# An antibody Fv on the acidic edge of a nickel responsive regulator

Target, nickel responsive regulator from Aeropyrum (possibly one domain of it): MVTVVSVSLPDHLVRKVDRAVEEYGFKSRSDLIKTALQTFLEDEDNKSSGSYRLIVVLSDHKSSPYVDKNIVGLIHSYSEELIALYHQILQGPYCITIAVVGGKDDWRTIVKKLRSLSGVLSVQSLPV

Starting antibody Fv, heavy chain then light chain: VH: EVQLVESGGGLVQPGGSLRLSCAASGLTLSSSKTRWVRQAPGKGLEWVSLIRRSGDTLYADSVKGRFIISRHNSKNILYLQMNSLRAEDTAVYFCARKLGGGGKYVWGQGTAVTVSA VL: DIQLTQSPSFLSASVGDRVTITCRASQGLFGYLAWYQQKPGRAPKLLIYADSKLQSGVPSRFSGSGSGTVFTLTISSLQPEDFATYYCQQALLISTTFGQGTKLEIK

Predicted structure:
């Protein structure tokens, strides 16, 4: 039994989907999207496990000179357990910040707020 | 107005046990992190253990498995149960409680622990 | 695992002198460095927090400066009550650490 669902996507994303369908041998756009949704939903179930949470932030320190301090300040404000922090300037205008916080911290709120900071390009998290 | 008072220190033989207390007034211990920090004679400050707002605990490697930090929320008292005491545990023990960001803490006056035969 | 190294470990000075104490961190602290004063038999007393903010009730002759990994405590005109041991502390990580201390003695 299947239910038909329609979605609107930006043109550039649709082009990426079409290239991926061709390149990776999916049967259709729907096949790729179904597989991606199944993967995401399974990963969300797994992301709740672990004693700690790793948060990885990619930022642009040239366009936002205080972004790294703002990243650390935000994590420190919302985390009860900042265990470790690694910060490195990458080639070009980029920095990477990696934080280990407690698994019981509200890491979802931390990630959401980090994504809204000026100069933050990407935020990822995984259980550890 | 804010005050932390440690008690329970004394002389104890190696292998013995001792329980330290830190009574708080003017603030609620369970609303933030609280720590035990010690200072051996003639030495610097060394963190020992902490308890988070959530009740979760961390320990320095030198005391892990021997010391137990705990908190009684309604009495507003922090405890440190010290077991299997060694000569190197001889120190003044302070409790310290976070007040704000940037390293802002209030400290008690300390209680002395001596471990010797 | 943040190591804090103070220099010098011992400092001899006279009343009225300007003194500086340096703290070097093994990684950036992002505004989470504090300075404490401790006299024998006493609890540590907070002087400076957030790298450079003066704690209430601390005389203005004390100042903190620096950022990143290098920090300085300055006493602009040393007073008799300033002879003590001074510690830097990082409050960035939950397992807070202290420098080894700088003992300031009368010359």
């Amino acid at each position: 039994m299947v239910t038909v669902v329609s979605v609107s996507l930006p043109d550039h994303l649709v082009r990426k989907v079409d290239r991926a369908v061709e390149e990776y041998g999916f049967k259709s756009r729907s096949d790729l999207i179904k597989t991606a949704l199944q993967t995401f939903l399974e990963d969300e179930d797994n992301k709740s496990s672990g004693s700690y949470r790793l948060i990885v932030v990619l930022s642009d320190h040239k366009s936002s000179p205080y972004v790294d301090k703002n990243i650390v300040g935000l994590i420190h404000s919302y985390s009860e357990e900042l265990i470790a922090l690694y910060h490195q300037i990458l080639q070009g205008p980029y920095c990477i910040t990696i934080a280990v916080v407690g698994g019981k911290d509200d890491w979802r709120t931390i990630v959401k707020k980090l994504r809204s900071l000026s100069g933050v390009l990407s935020v990822q998290s995984l259980p550890v | 107005e804010v005050q932390l008072v440690e008690s329970g220190g004394g002389l104890v033989q190696p292998g013995g046990s001792l329980r330290l207390s830190c009574a708080a007034s003017g603030l609620t211990l369970s609303s933030s992190k609280t720590r035990w920090v010690r200072q051996a004679p003639g030495k610097g400050l060394e963190w020992v253990s902490l308890i988070r707002r959530s009740g979760d605990t961390l320990y320095a490697d030198s005391v892990k498995g021997r010391f137990i930090i705990s908190r009684h929320n309604s009495k507003n008292i922090l405890y440190l149960q010290m077991n299997s005491l060694r000569a190197e545990d001889t120190a003044v023990y302070f409790c310290a409680r976070k007040l704000g960001g940037g390293g802002k803490y209030v400290w008690g006056q300390g209680t002395a622990v001596t471990v010797s035969a | 695992d943040i190591q804090l190294t103070q220099s010098p470990s011992f400092l001899s000075a006279s009343v009225g002198d300007r003194v500086t104490i340096t703290c070097r961190a093994s990684q950036g602290l992002f505004g989470y460095l504090a300075w404490y004063q401790q006299k024998p038999g006493r609890a540590p007393k907070l002087l400076i927090y957030a790298d450079s903010k003066l704690q209430s009730g601390v005389p203005s002759r004390f100042s903190g400066s620096g950022s990143g990994t290098v920090f300085t405590l300055t006493i602009s005109s040393l007073q008799p009550e300033d002879f003590a041991t001074y510690y830097c502390q990082q409050a960035l990580l939950i397992s807070t650490t202290f420098g080894q201390g700088t003992k300031l003695e009368i010359k």

Residue numbers run sequentially along each chain as shown, so they may differ from standard antibody numbering.

## The site

Nickel responsive regulators are transcription factors that respond to cellular nickel. The antibody sits on a mixed surface of this one. A target helix contributes D68, K69, V72, G73 and H76. Beside it, strand residues I83, A84, L85 and H87 offer a largely greasy strip, with L82 leading into it. E80 and E81 form an acidic loop, and K104 adds a positive charge nearby.

In the starting design, the heavy chain faces the acidic loop. K33, R52 and R53 lie against E80, R52 also reaches E81, and D56 pairs with K104. The light chain covers the helix and strip: F30 sits among D68, V72, L85 and H87, Y32 rests on H76, and L92, L93 and I94 line the strand. Light-chain Q27 uses its side chain to hydrogen bond to the backbone of L85.

Structures and binding effects alike are computed, the latter from a structure prediction model's scoring of the interface, and nothing here has been measured. Each variant is compared with the reference, meaning the best design so far.

## Heavy-chain loop 2 and light-chain loop 3

The first variant combines heavy-chain R53K with light-chain A91Y. In the starting design, R53 forms a salt bridge with target E80, while A91 hydrogen bonds to H76 through its own backbone.

When R53K and A91Y are applied together, contact with the target should strengthen, and the variant becomes the reference. The modelled contacts don't say why. K53 only grazes E80, heavy-chain K33 loses its contact there, and Y91 keeps the same backbone hydrogen bond. K53 does preserve the positive charge facing an acidic residue, but the gain can't be assigned to either substitution.

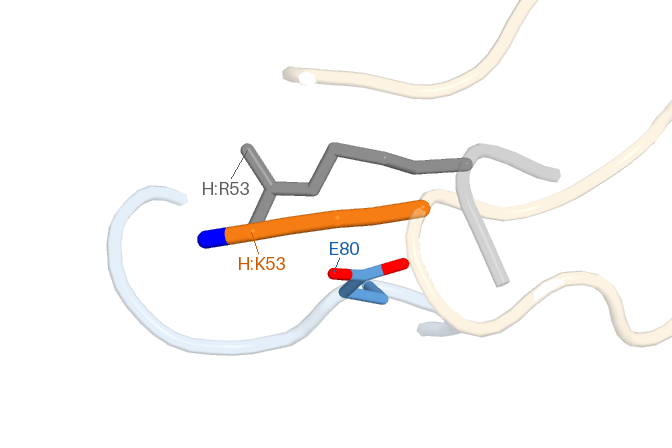
Heavy-chain R53K beside target E80, with the old side chain in gray, the new one in orange and the target residue in blue. These views use one predicted model apiece and draw its polar contacts as dashes; the text follows the consensus of the predictions, so the two can differ.

## Light-chain loop 1 against the helix

The next variant carries light-chain Q27W and Y32H. Q27 holds the backbone of L85 through its side chain, and Y32 lies against H76.

Carrying Q27W and Y32H, the complex with the target appears much less stable than the running best in the model, so the reference stands. W27 makes only slight contact with L85, Y86 and H87, while H32 still reaches V72 and H76. One plausible factor is the lost Q27 hydrogen bond, though the pair doesn't separate the two positions.

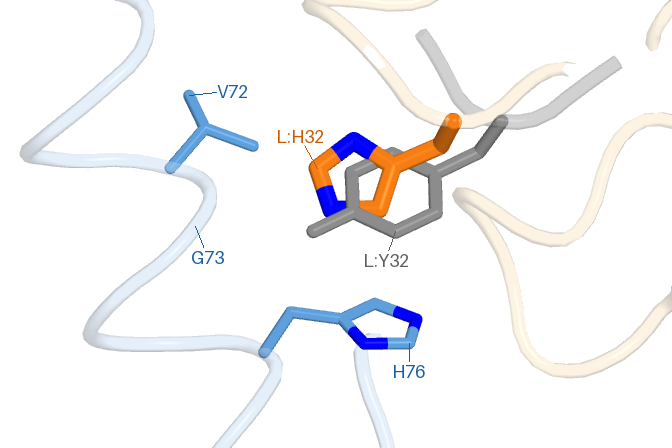
Light-chain Y32H near target V72, G73 and H76.

Y32S tests light-chain position 32 alone, replacing the same tyrosine that covers H76.

Here is the call for Y32S: predicted binding is down, and the reference is kept. S32 only brushes V72 and H76. Nearby, F30 gains contact with D68, D51 forms a salt bridge with K69, and L92 reaches V72, but the Q27 and Y91 hydrogen bonds disappear. Serine is probably too small to replace the tyrosine's aromatic surface over H76.

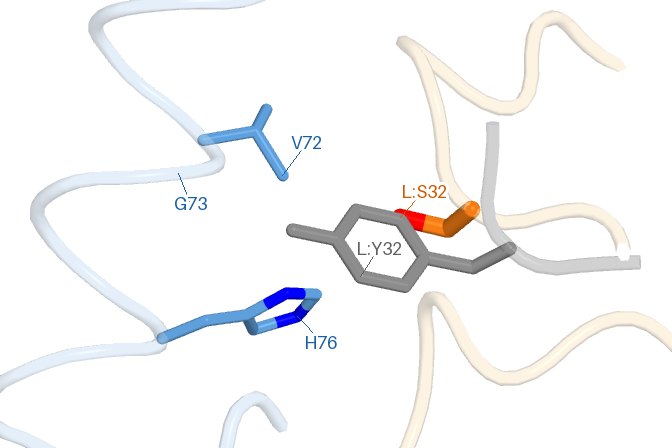
Light-chain Y32S near target V72, G73 and H76.

## The charged rim of heavy-chain loop 2

This variant pairs heavy-chain K53R with D56G. In the reference, K53 just meets E80, and D56 forms a salt bridge with K104.

Swapping in K53R and D56G is predicted to leave the binder about as good a binder of the target, so neither substitution is carried forward. R53 also just meets E80, and G56 has no lasting contact. Lysine and arginine share a positive charge, which may explain why the exchange is tolerated. The missing D56 salt bridge brings no clear penalty in this pair.

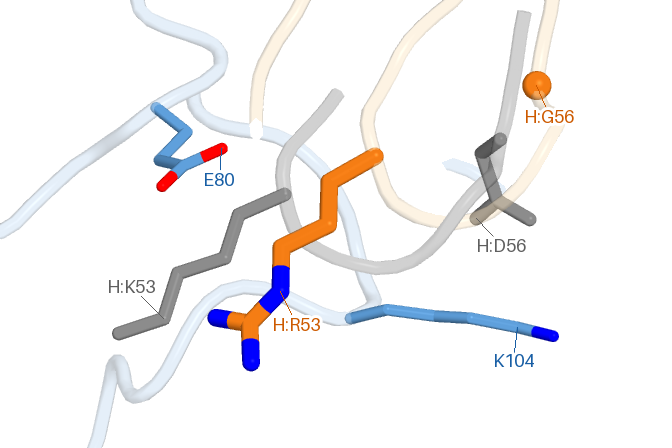
Heavy-chain K53R and D56G near target E80 and K104.

## Light-chain loop 3 along the strand

Light-chain L93Y stands alone. L93 nestles against target L82, I83 and A84.

When L93Y is applied, contact with the target should weaken severely, and the reference remains in place. The model doesn't settle on a reliable arrangement, so there are no new contacts to interpret. The larger, more polar tyrosine may simply suit this spot poorly.

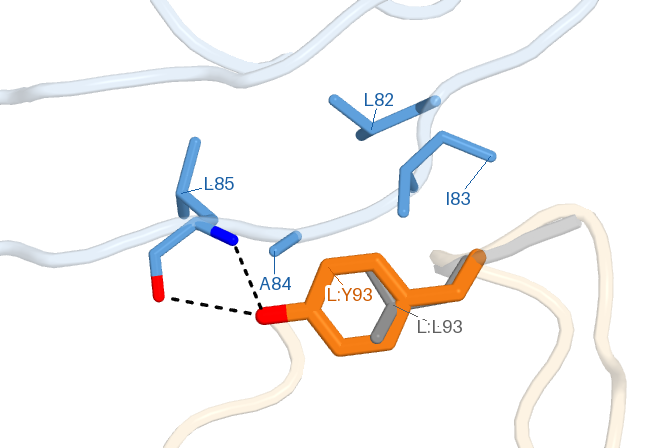
Light-chain L93Y near target L82, I83, A84 and L85.

The following variant changes two neighbors, with light-chain Y91R and L92W. Y91 supplies a backbone hydrogen bond to H76. L92 does the same and also covers L82 and L85 with its side chain.

Carrying Y91R and L92W, the complex appears far less stable than the running best in the prediction, and both are dropped. Again the placement is too uncertain to read contacts from. Both side chains grow and one gains a charge, but the result doesn't show which change matters.

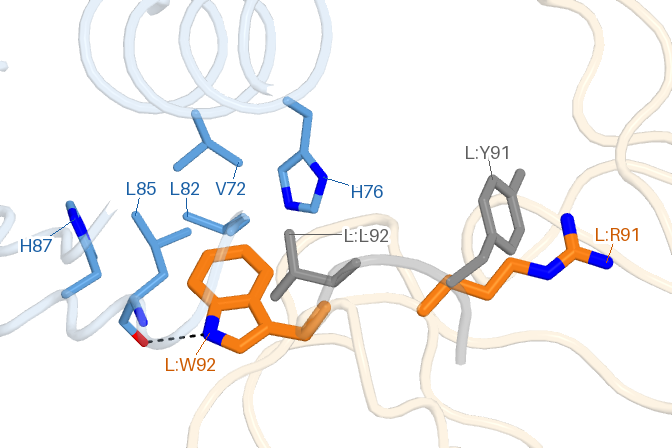
Light-chain Y91R and L92W near target V72, H76, L82, L85 and H87.

Y91R returns, now beside light-chain I94F. I94 touches E81, L82 and I83, and its backbone hydrogen bonds with the backbone of L82.

Here is the call for Y91R with I94F: predicted binding is sharply down, and the reference is unchanged. No dependable pose emerges here either. Y91R is common to both failed pairs, which makes its added charge a reasonable suspect, but it is never tested alone.

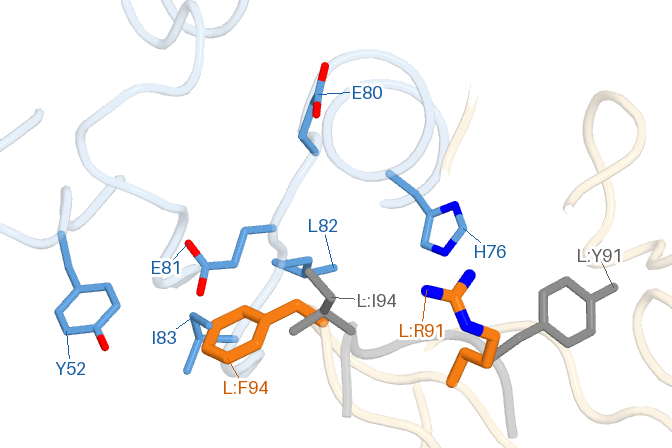
Light-chain Y91R and I94F, with the variant laid onto the earlier design's pose, near target Y52, H76, E80, E81, L82 and I83.

## Back to the rim, at heavy-chain 56 and 58

Here heavy-chain D56I is combined with L58T. D56 pairs with K104, whereas L58 has no steady contact with the target.

Swapping in D56I and L58T is expected to leave the binder an equally good binder of the target, to within a small margin, and the reference stays. I56 lightly meets E81 and K104, and T58 remains out of contact. Isoleucine can't replace the aspartate's charge, so the D56 salt bridge again seems to contribute little overall.

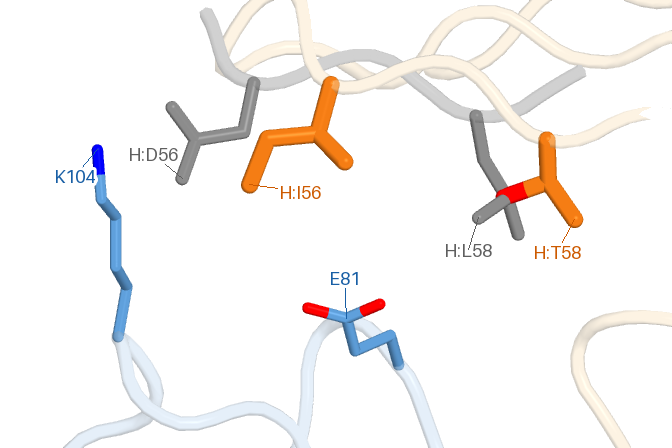
Heavy-chain D56I and L58T near target E81 and K104.

## Heavy-chain loop 3 and light-chain position 27

This variant joins heavy-chain K98D to light-chain Q27S. K98 lightly touches H76, while Q27 holds the backbone of L85.

When K98D and Q27S are applied, contact with the target should weaken, and neither is kept. D98 and S27 both lack a steady contact. Serine's shorter side chain may not reach where glutamine did, but the charge reversal at position 98 could also contribute.

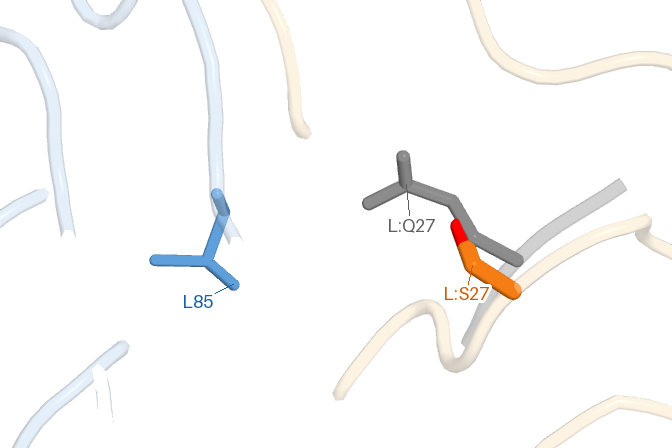
Light-chain Q27S near target L85.

Position 27 changes again in a variant with heavy-chain D56G and light-chain Q27L. The residues replaced are the partner of K104 and the partner of the L85 backbone.

Carrying D56G and Q27L, the complex appears less stable than the running best in the model, so the reference holds. G56 makes no steady contact, and L27 only skims L85. Because D56G was tolerated beside K53R, suspicion falls on Q27L: leucine's side chain can't hydrogen bond. That remains an inference from two different pairs.

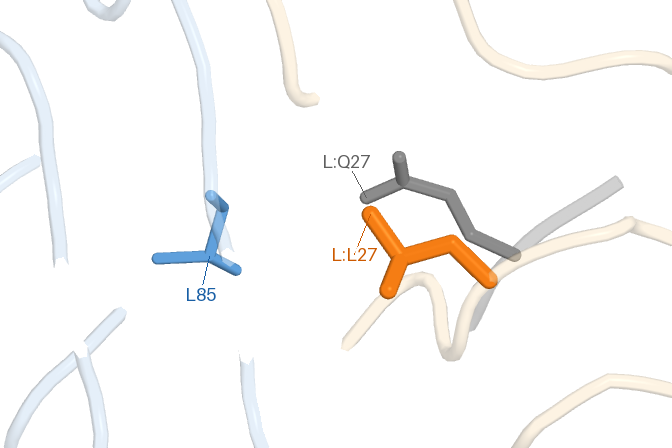
Light-chain Q27L near target L85.

## Two distant edges together

Heavy-chain D56E now accompanies light-chain L93F. D56 pairs with K104, and L93 sits against L82, I83 and A84.

Here is the call for D56E with L93F: predicted binding is heavily down, and the reference is retained. E56 keeps the salt bridge with K104 but also lies close to the like-charged E81. F93 covers L82, I83, A84 and L85, and heavy-chain R52 gains contact with E80. Meanwhile, light-chain L92 loses L85, and I94 loses its side-chain contacts with L82 and I83. The larger phenylalanine may crowd those neighbors, although the pair can't prove it.

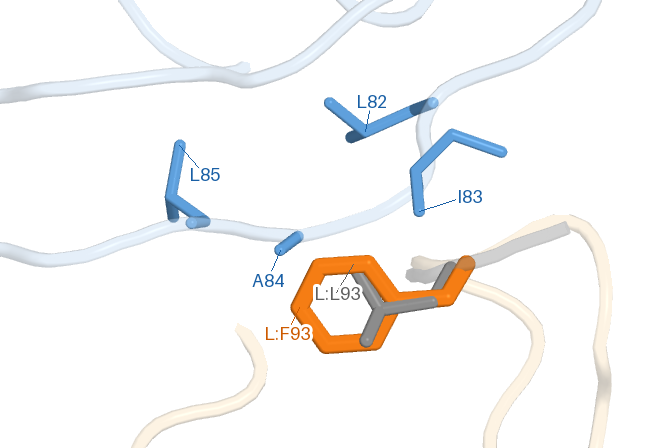
Light-chain L93F near target L82, I83, A84 and L85.

## Heavy-chain position 54 and the greasy strip

The next variant has heavy-chain S54R and light-chain F30M. S54 has no steady contact, while F30 lies against V72, L85 and H87.

Swapping in S54R and F30M is predicted to leave the binder a weaker binder of the target, so both are set aside. R54 gains a side-chain hydrogen bond to the backbone of K104, and R52 gains contact with E80. M30 keeps V72 and H87 but loses L85. Methionine lacks phenylalanine's aromatic ring, a possible reason for the drop, though F30M isn't isolated.

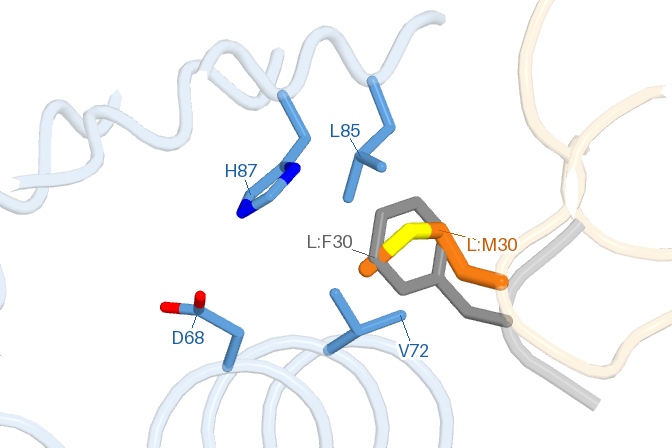
Light-chain F30M near target D68, V72, L85 and H87.

S54R appears again, this time with light-chain L92H. L92 combines its backbone hydrogen bond to H76 with greasy contacts to L82 and L85.

When S54R and L92H are applied, contact with the target should weaken greatly, and the reference is kept. R54 looks productive: it bonds to the backbone of K104 and forms a salt bridge with D105. H92 keeps the backbone bond to H76, adds another hydrogen bond to it and still meets L85, but loses L82. The Q27 and Y91 hydrogen bonds also vanish. A more polar side chain may suit the greasy strip less well than leucine.

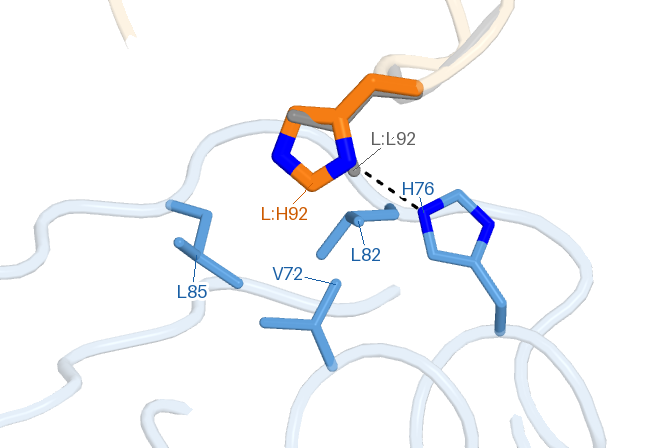
Light-chain L92H near target V72, H76, L82 and L85.

## Light-chain position 27 on its own

Q27I changes only the light-chain glutamine that holds the backbone of L85.

Carrying Q27I, the complex appears less stable than the running best in the prediction, and glutamine stays. I27 barely meets L85, while F30 gains contact with D68. With no other substitution present, the loss belongs to position 27. The likely reason is that isoleucine's side chain can't form glutamine's hydrogen bond.

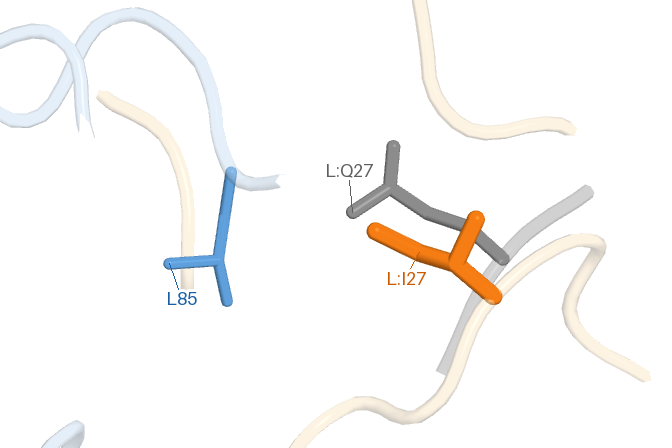
Light-chain Q27I near target L85.

## Heavy-chain loop 1 over the acidic loop

K33S changes one heavy-chain residue. In the reference, K33 makes a side-chain hydrogen bond to the backbone of E80.

Here is the call for K33S: predicted binding is up, and S33 is carried into the new reference. Yet S33 only grazes E80, and the salt bridge between D56 and K104 is lost. These contacts don't account for the gain. What they do show is that a positive charge at position 33 isn't required, even beside an acidic residue.

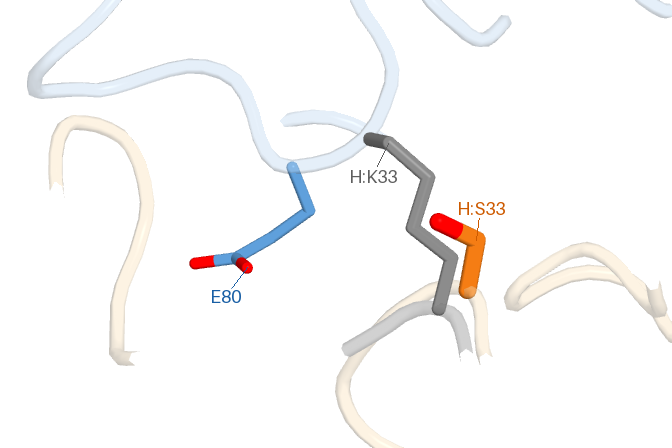
Heavy-chain K33S near target E80, with the old binder laid onto the new pose.

## Heavy-chain loop 3 and the end of the light-chain loop

This variant combines heavy-chain G102E with light-chain I94Y. The binder's G102 shares a backbone-to-backbone hydrogen bond with H76. I94 lies against E81, L82 and I83 and has its own backbone pairing with L82.

Swapping in G102E and I94Y is predicted to leave the binder a stronger binder of the target, and both join the reference. E102 has no steady contact. Y94 keeps E81, I83 and the backbone pairing with L82. Heavy-chain S33 now settles against E80 with hydrogen bonds from both its backbone and side chain, while R52 loses its salt bridge with E81. Tyrosine's mix of aromatic and polar character plausibly suits this greasy-to-acidic border, but the gain belongs to the pair.

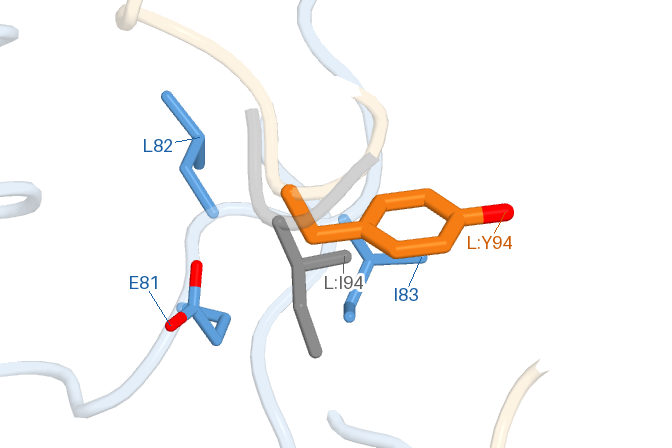
Light-chain I94Y near target E81, L82 and I83.

Two acids come next, heavy-chain K98E and light-chain L93E. K98 now forms a salt bridge with E81, and L93 covers L82 and A84.

When K98E and L93E are applied, contact with the target should weaken drastically, and the reference is unchanged. E98 has no steady contact, and S33 loses a hydrogen bond to E81. E93 keeps A84 and bonds to the backbone of L85, while Q27 regains its bond there. Placing a negative charge near the acidic loop probably hurts, but the cost can't be divided between the two positions.

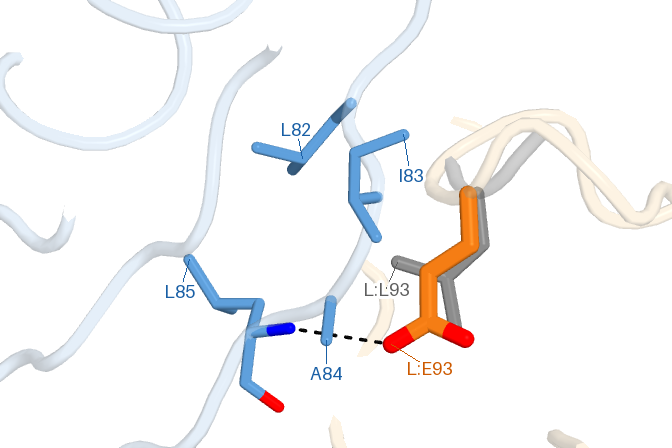
Light-chain L93E near target L82, I83, A84 and L85.

## The assembled interface

The overall best is the reference carrying heavy-chain R53K, K33S and G102E with light-chain A91Y and I94Y. It is predicted to bind far better than the starting design, with a confidently modelled interface.

Best design, heavy chain then light chain: VH: EVQLVESGGGLVQPGGSLRLSCAASGLTLSSSSTRWVRQAPGKGLEWVSLIRKSGDTLYADSVKGRFIISRHNSKNILYLQMNSLRAEDTAVYFCARKLGGEGKYVWGQGTAVTVSA VL: DIQLTQSPSFLSASVGDRVTITCRASQGLFGYLAWYQQKPGRAPKLLIYADSKLQSGVPSRFSGSGSGTVFTLTISSLQPEDFATYYCQQYLLYSTTFGQGTKLEIK

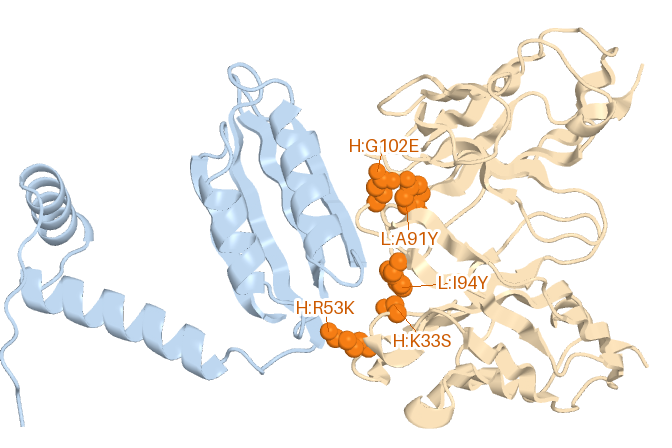
The whole complex, with the target in pale blue, the binder in pale orange and the side chains that differ from the start as orange spheres.

## What this target wants from a binder

The predictions favor a division of labor. Against E80 and E81, the heavy chain does well with selected positive charges and a small polar residue. In the best design, R35 and K98 pair with E81, R52 and K53 meet E80, and S33 hydrogen bonds to both acids. Position 33 prefers serine to lysine, so more positive charge isn't automatically better. Position 53 seems to accept lysine or arginine. Acids at 98 appear only in losing pairs and are best avoided until tested alone.

Along the helix and strip, the light chain needs well-fitted, mostly greasy or aromatic side chains. Y32 is supported directly by the loss with serine. Leucine is the safest choice at 93: tyrosine fails alone, and phenylalanine and glutamate fail in pairs. F30 and L92 also look worth keeping, though their replacements were never isolated. Tyrosine at 91 and 94 belongs to successful pairs, while arginine at 91 appears in two poor ones.

Q27 deserves care. Every replacement tried loses, and isoleucine does so alone, yet the best design's modelled interface doesn't retain its hydrogen bond to L85. Its contact alone may not be the whole story.

The rim near K104 looks more forgiving. Changes at 56 are tolerated in two pairs, and the best design has no D56 salt bridge. Arginine at 54 gains contacts without rescuing either pair that contains it. The predictions therefore favor protecting the fit along the strand before adding charge at the edge.